Q: The target is a DUF484 family protein from Pasteurellaceae, possibly one domain of it: MQKQSLTPTDIIDYLTQHKDFFLHHPEILDELNLHHTQNNTLSLVEMQLDRQRHRIQELEAELEKFTQLAIQNSDIFLGLLPLQQQLSQAHNLTEGIQKLDQWVKKFELQQAKILLFTDAWQKGESLTDEVWLDRKAFEIVRLERFGLRRFYLGQMTHKEKTMLFLPEEFPIGSVACCLLGGKTSQKPTALLLFSARDERHFHNGQDTEFLKHLVDIVTLHLGRWVDSFKKA

The starting nanobody, numbered sequentially along its chain, is: QVQLVESGGGLVQPGGSLRLSCAASGFSLEWRALYWVRQAPGKGPEWLSHMSLGGSSKKYTDSVKGRFTISRDNAKNTLYLQMNSLKPDDTAVYYCVARGPGLGGPDYWGQGTQVTVSS

Here is the predicted structure of the unmutated complex.
């Protein structure tokens, strides 16, 4: 035999015995459909309550949005702090790339690379040929993929991949490409690359706030590692 | 092969406690932002708790603050939610979520575990 939890009569009896219930629980009124006694005129009190309820809902939505942004900023900082600590220990570009590549493995990425534009740096004997990128050859990719932006996230053609990646690094599913250096009126000096085997890992329209801060960190250290190689 | 599996749900009386577990395979929880989310019948999802990358910061929504505790065991690659002083309003399906910091890839969701608070 199934026992009923509450009936309308039970609720009425309780509220009759606790006539100040809504005074002590005013928040419930926001969730109830309350109708004023109708008498030919539109109730201004009901209109004001509806307006205030709408305003409260808007403010609560804005507060939730700020809370989510604060969480995102905290996660960006905490995600990047170990990288900054490790890059500060690197004494040259080779060590920096190794630390960056080790760091990205924690995020199920295939690899991280830094390519230097040949017209922005003096070539040193200590760097392999694979780190150098010809700006003229890359310019078509820059115009088509980046446009006015400093990031490209998505897939690339096989031809574009062979420009940026070694044969042993294939297959390449999707990439995040970040231009380094060259603020407002200067050309970029390097390209930061991340690759993933999954074609959908990086995609167009993806939020780039983490990458913006990551680029700033890497750009700072790149200048430190290769300052003696800078040449205009 | 990437999987999150929740467990530890069930029926409990008001005022009781439960501990939910979320076991991850195929990736490390340490390098993800971690969340518990619940969905009660007929309601939208409620994001209850957040643990930052590395576990140093924990946040809770007001409805569970002081009653629920998020924690993680890196050796077991498992996220926990300790739920104390349970109320009938806590009845829902509980999900764990693992989110990357912005290096692409999907958010990972578990299948959910039912928690019912009833006398």
């Amino acid at each position: 035999m199934q026992k009923q939890s509450l009936t309308p009569t039970d609720i009425i009896d309780y509220l009759t015995q606790h006539k100040d219930f809504f005074l002590h629980h005013p928040e419930i009124l926001d969730e109830l459909n309350l109708h004023h006694t109708q008498n030919n005129t539109l109730s201004l009190v009901e209109m004001q309550l509806d307006r205030q309820r709408h305003r409260i809902q808007e403010l609560e939505a804005e507060l939730e949005k700020f809370t989510q942004l604060a969480i995102q900023n905290s996660d960006i900082f905490l995600g990047l702090l170990p990288l900054q600590q490790q890059l500060s220990q690197a004494h040259n570009l080779t060590e920096g790339i190794q630390k960056l590549d080790q760091w990205v493995k924690k995020f199920e990425l295939q690899q991280a690379k830094i390519l230097l534009f040949t017209d922005a740096w003096q070539k040193g004997e200590s760097l392999t040929d694979e780190v150098w990128l010809d700006r003229k050859a890359f310019e078509i990719v820059r115009l088509e993929r980046f446009g006015l932006r400093r990031f490209y996230l998505g897939q690339m053609t096989h031809k574009e991949k062979t420009m940026l990646f070694l044969p042993e690094e294939f297959p390449i599913g999707s990439v995040a490409c970040c231009l380094l250096g060259g603020k407002t009126s200067q050309k970029p000096t390097a390209l930061l690359l991340f690759s993933a085997r999954d074609e959908r890992h990086f995609h167009n329209g993806q939020d780039t706030e983490f990458l913006k801060h990551l680029v700033d960190i890497v750009t700072l250290h790149l200048g430190r590692w290769v300052d003696s190689f800078k040449k205009a | 092969q990437v999987q999150l599996v929740e467990s530890g749900g069930g029926l409990v009386q008001p005022g009781g406690s439960l501990r939910l577990s979320c076991a991850a395979s195929g990736f490390s929880l340490e390098w993800r932002a971690l969340y518990w989310v619940r969905q009660a019948p007929g309601k939208g999802p409620e994001w209850l708790s957040h643990m930052s990358l590395g576990g140093s910061s924990k946040k809770y929504t007001d409805s569970v603050k002081g009653r629920f505790t998020i924690s993680r065991d890196n050796a077991k690659n498992t996220l926990y939610l300790q739920m104390n002083s349970l109320k009938p309003d806590d009845t829902a399906v509980y999900y764990c979520v693992a989110r990357g910091p912005g290096l692409g890839g999907p958010d990972y969701w578990g299948q959910g575990t039912q928690v019912t608070v009833s006398s």

A: None of these binders has been made or tested, so all structures and binding effects are predictions.

Q: The binder's A33, in CDR1, grazes target D75, and its G104, in CDR3, brushes target H201, F202 and Q206. How does A33R/G104S affect recognition?

A: Predicted recognition suffers badly. No reliable binding arrangement emerges. Both small residues may sit where space is tight, but neither replacement can be singled out.

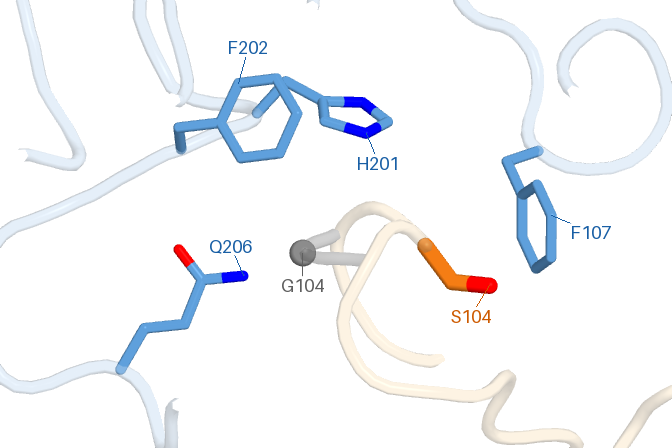
G104S near target F107, H201, F202 and Q206, with the old side chain gray, the new one orange and the target's residues blue. Each close-up shows one of several predicted models, with close polar atoms joined by dashes; the description keeps to bonds found in a majority of the models.

Q: Binder L53, in CDR2, rests against target D75. Binder L103, in CDR3, contacts target W103, F107, L109 and F210 and makes a backbone hydrogen bond to H201. Does L53I/L103D bind more poorly than the running best, as my colleague thinks?

A: Yes, far more poorly by prediction. The model cannot place it with confidence. Burying a charged aspartate among hydrophobic side chains is probably costly, though L53I may contribute.

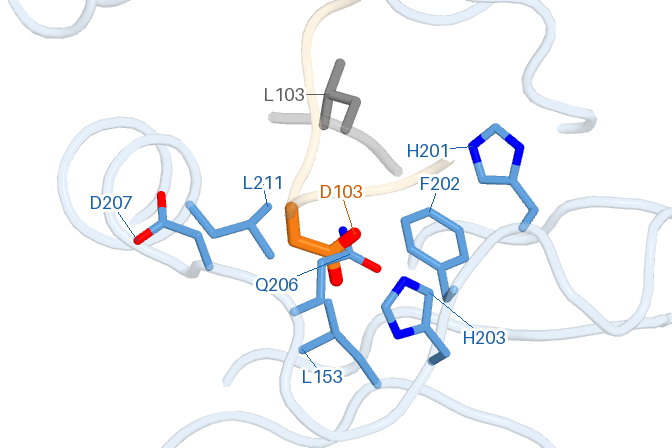
L103D, laid onto the earlier design's pose, near target H201, F202, D207 and L211.

Q: Back at the binder's lightly touching A33 and G104, is the interaction likely to be reinforced by A33S/G104P?

A: No, it is likely to be severely undermined. Again there is no dependable docking. Proline restricts a backbone that glycine leaves flexible, which could distort CDR3, but A33S is not tested separately.

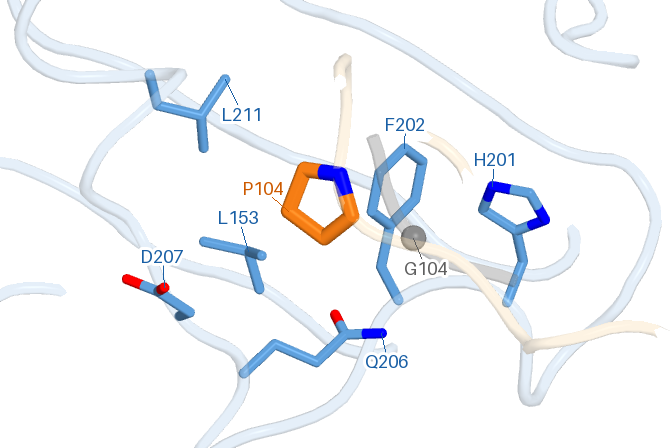
G104P near target H201, F202, Q206 and D207.

Q: In the binder's CDR3, P101 lies against target F107 and F210, while P106 has no lasting contact. What would you expect P101V/P106S to do to binding strength?

A: Probably weaken it. V101 keeps F210 but trades F107 for D75, and S106 just reaches target R200. Binder S28 gains a backbone hydrogen bond to E108 and L103 gains F194 and F202, but L103 loses F210 and binder W31 loses P82 and F107. Removing both prolines may loosen the loop and shift the fit.

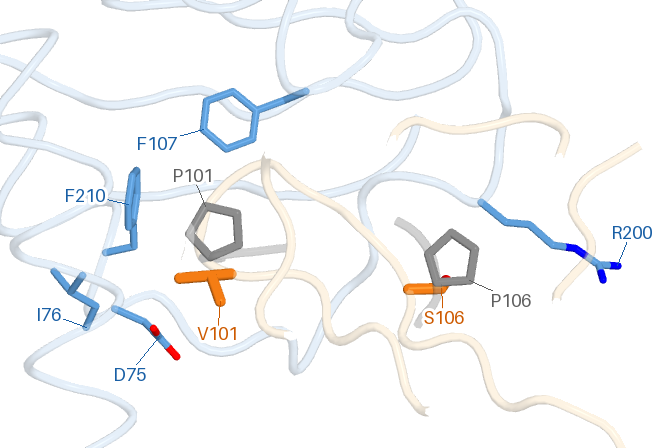
P101V/P106S with target D75, F107, R200 and F210.

Q: How does G104K alone, at the binder glycine skimming target H201, F202 and Q206, affect recognition?

A: Recognition is predicted to fall sharply. No convincing complex forms. This replacement is enough by itself, suggesting that the position needs glycine's small size or backbone freedom.

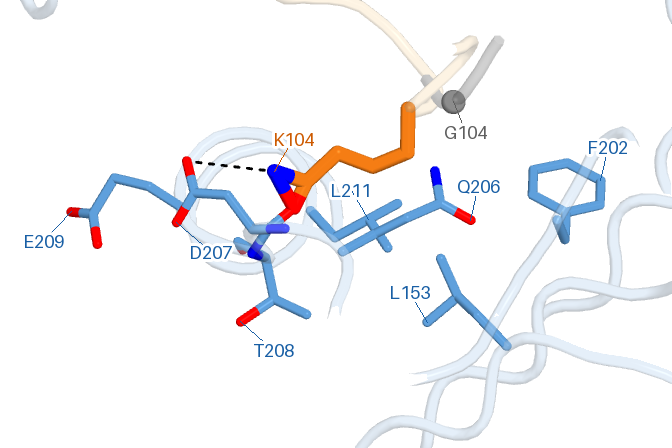
G104K near target F202, Q206, D207 and E209.

Q: Binder S56, in CDR2, grazes target L78, and binder L103 sits in the hydrophobic pocket around target W103. Is my colleague right that S56W/L103I binds more poorly than the running best?

A: Yes, the prediction agrees. W56 settles against L78. I103 keeps target W103 and L109 and adds F194 and L211, but gives up F107, F210 and the hydrogen bond to H201. Isoleucine branches close to the backbone and may fit the pocket less well, although W56 could share responsibility.

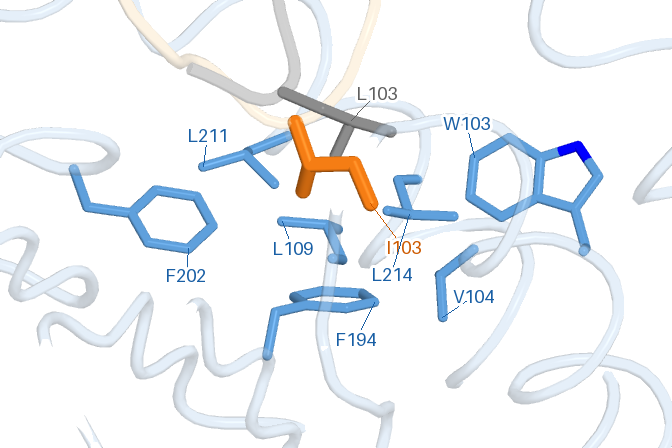
L103I among target W103, L109, F194 and L211.

Q: Binder G54, in CDR2, has no persistent target contact. Is G54F likely to reinforce the interaction?

A: Yes, likely reinforced, and this variant becomes the running best. F54 lies against target L78 and P82. Binder W31 also gains target W103, and L53 gains a backbone hydrogen bond to D75. The ring seems to cover an unused hydrophobic patch and help seat its neighbours.

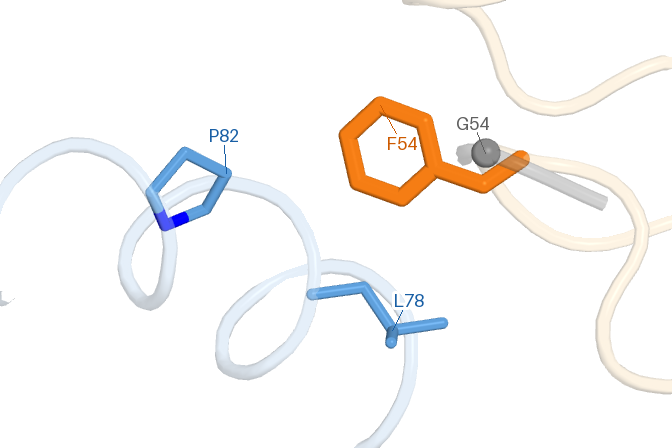
G54F beside target L78 and P82.

Q: Binder S28, in CDR1, brushes target E108, and S52, in CDR2, brushes target D75 and L78. What should S28R/S52E do to binding strength?

A: Probably weaken it. R28 finds no stable partner, despite the acidic E108 nearby. E52 hydrogen-bonds to target S74 and contacts L78, and binder R32 gains F107. However, E52 brings a negative charge close to D75, and repulsion may outweigh those gains.

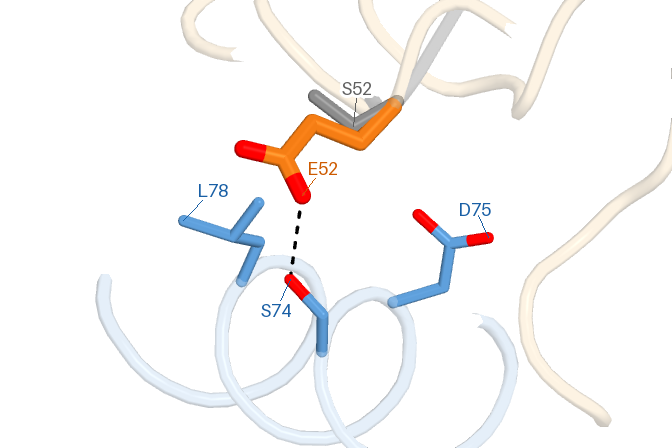
S52E with target S74, D75 and L78.

Q: With F54 in place, how does G104S alone affect recognition at the binder's light contact with target H201, F202 and Q206?

A: Predicted recognition suffers greatly. S104 only skims target F107, H201 and Q206. Binder L103 gains F194, F202 and L211, but binder G105 loses its backbone-to-backbone hydrogen bond with H201. Even a small side chain appears to push the loop out of position.

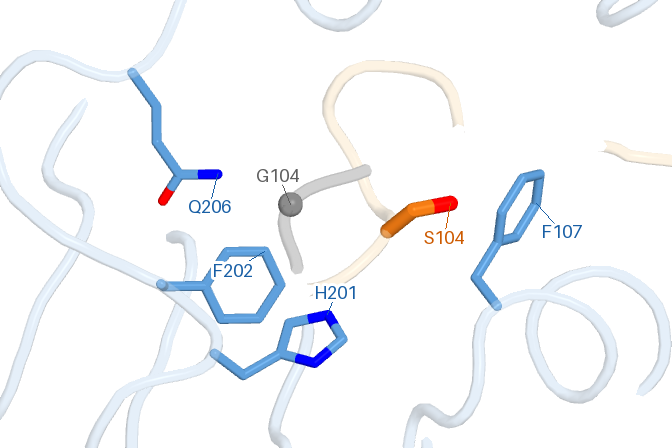
G104S with target F107, H201, F202 and Q206.

Q: My colleague thinks G104E, at that same binder glycine beside target H201, binds more poorly than the running best. Is that true?

A: Yes, the predicted loss is large. No trustworthy placement is found. Serine, proline, lysine and glutamate all appear in much poorer variants, so the cause is probably losing glycine rather than adding a particular charge.

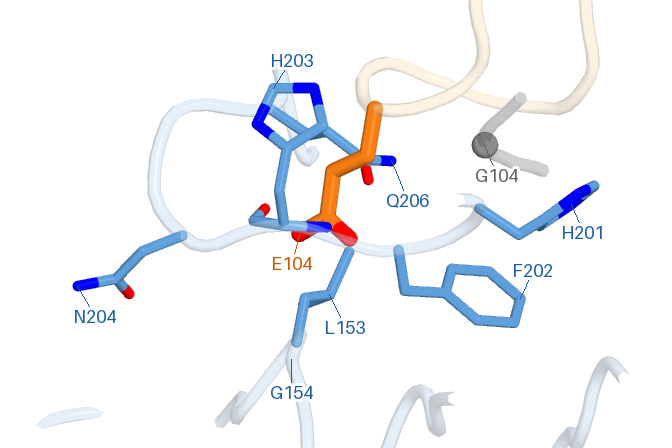
G104E, laid onto the earlier design's pose, near target H201, F202, H203 and Q206.

Q: Neither binder K58, in CDR2, nor G100, in CDR3, touches the target consistently. Is K58T/G100S likely to reinforce the interaction?

A: Yes, it is predicted to, and both replacements join the running best. T58 stays out of contact, and S100 merely grazes target F107. Binder S56 now rests on L78, and P101 on D75. The loops may settle better, but these contacts neither fully explain the gain nor show which replacement matters.

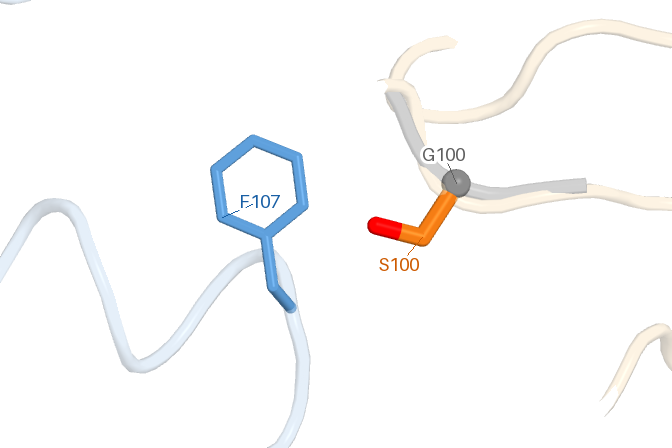
G100S beside target F107.

Q: Binder F27, in CDR1, skims target E108. Binder L103 contacts target W103, F107, L109 and F210, with its backbone bonded to H201. What do you expect from F27I/L103F?

A: Probably stronger binding, making this the running best. I27 rests against E108. F103 keeps all of leucine's contacts, including the hydrogen bond, and adds target V104, F194, F202, L211 and L214. The larger ring plausibly fills the pocket more completely, though its effect cannot be separated from that of I27.

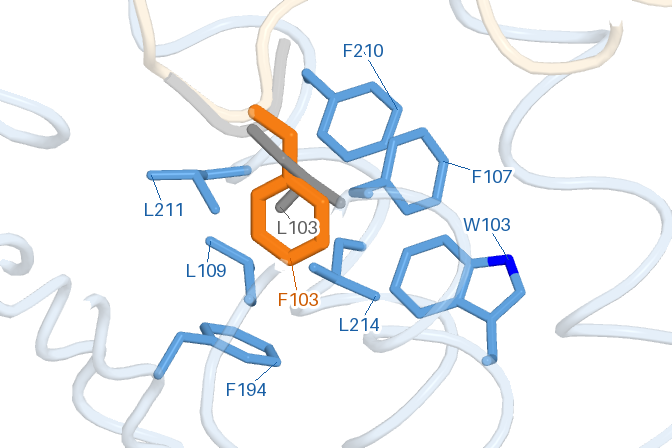
L103F among target W103, F107, F194, F210 and L214.

Q: In CDR2, binder H50 contacts target I71 and hydrogen-bonds to D75. Binder L53 lies against D75 and L78, with a backbone hydrogen bond to D75. How does H50L/L53I affect recognition?

A: Recognition is predicted to suffer heavily. L50 loses both contacts, while I53 keeps its hold on D75 but loses L78. Binder W31 and F54 slip from P82 to G79, S56 leaves L78, and S57 meets I71. Leucine cannot supply histidine's hydrogen bond, which may unseat this region, but L53I could also matter.

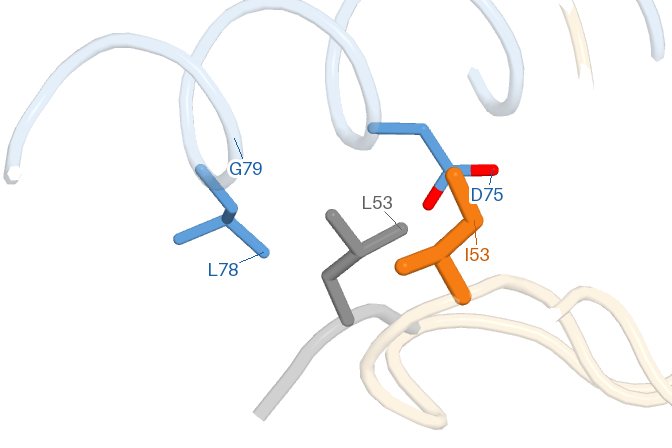
L53I with target D75, L78 and G79.

Q: Binder S52 lightly touches target D75 and L78. Does S52Y bind more poorly than the running best, as my colleague thinks?

A: Yes, much more poorly in the model. Y52 does contact target I71, S74 and L78, so the contacts alone do not explain the loss. Given the earlier result with glutamate, larger side chains here may crowd CDR2's approach to D75.

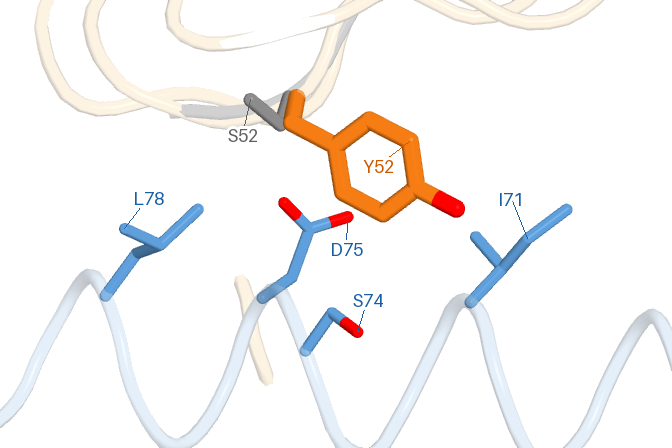
S52Y with target I71, S74, D75 and L78.

Q: Which design is best overall?

A: The one carrying F27I/G54F/K58T/G100S/L103F, which has a confidently modelled interface and is predicted to bind far better than the start: QVQLVESGGGLVQPGGSLRLSCAASGISLEWRALYWVRQAPGKGPEWLSHMSLFGSSTKYTDSVKGRFTISRDNAKNTLYLQMNSLKPDDTAVYYCVARSPGFGGPDYWGQGTQVTVSS

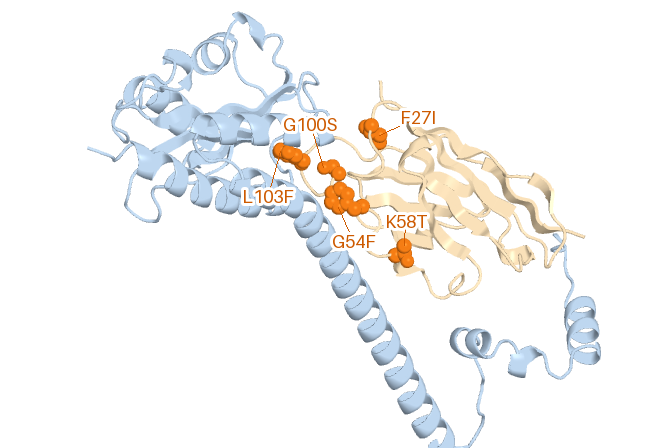
The whole final complex, with the target pale blue, the binder pale orange and side chains that differ from the start as orange spheres.

Q: What does this target want from a binder?

A: The predictions favor a large hydrophobic side chain at binder position 103, with phenylalanine filling the pocket lined by target W103, F107, F194 and F210. They favor glycine at 104, between the F103 and G105 backbone hydrogen bonds to target H201, and keeping P101 against F107 and F210.

In CDR2, they favor an aromatic ring at 54 over target L78 and P82, a small residue at 52, and H50 and L53 hydrogen-bonding to D75. In CDR1, W31 covers target P82, W103, K106 and F107, while R32 forms a salt bridge with E108, although neither is ever varied.

The clearest things to avoid are replacing binder G104 and adding bulk at 52. Paired replacements also argue, less directly, against aspartate or isoleucine at 103, negative charge beside target D75, losing H50, and removing both CDR3 prolines.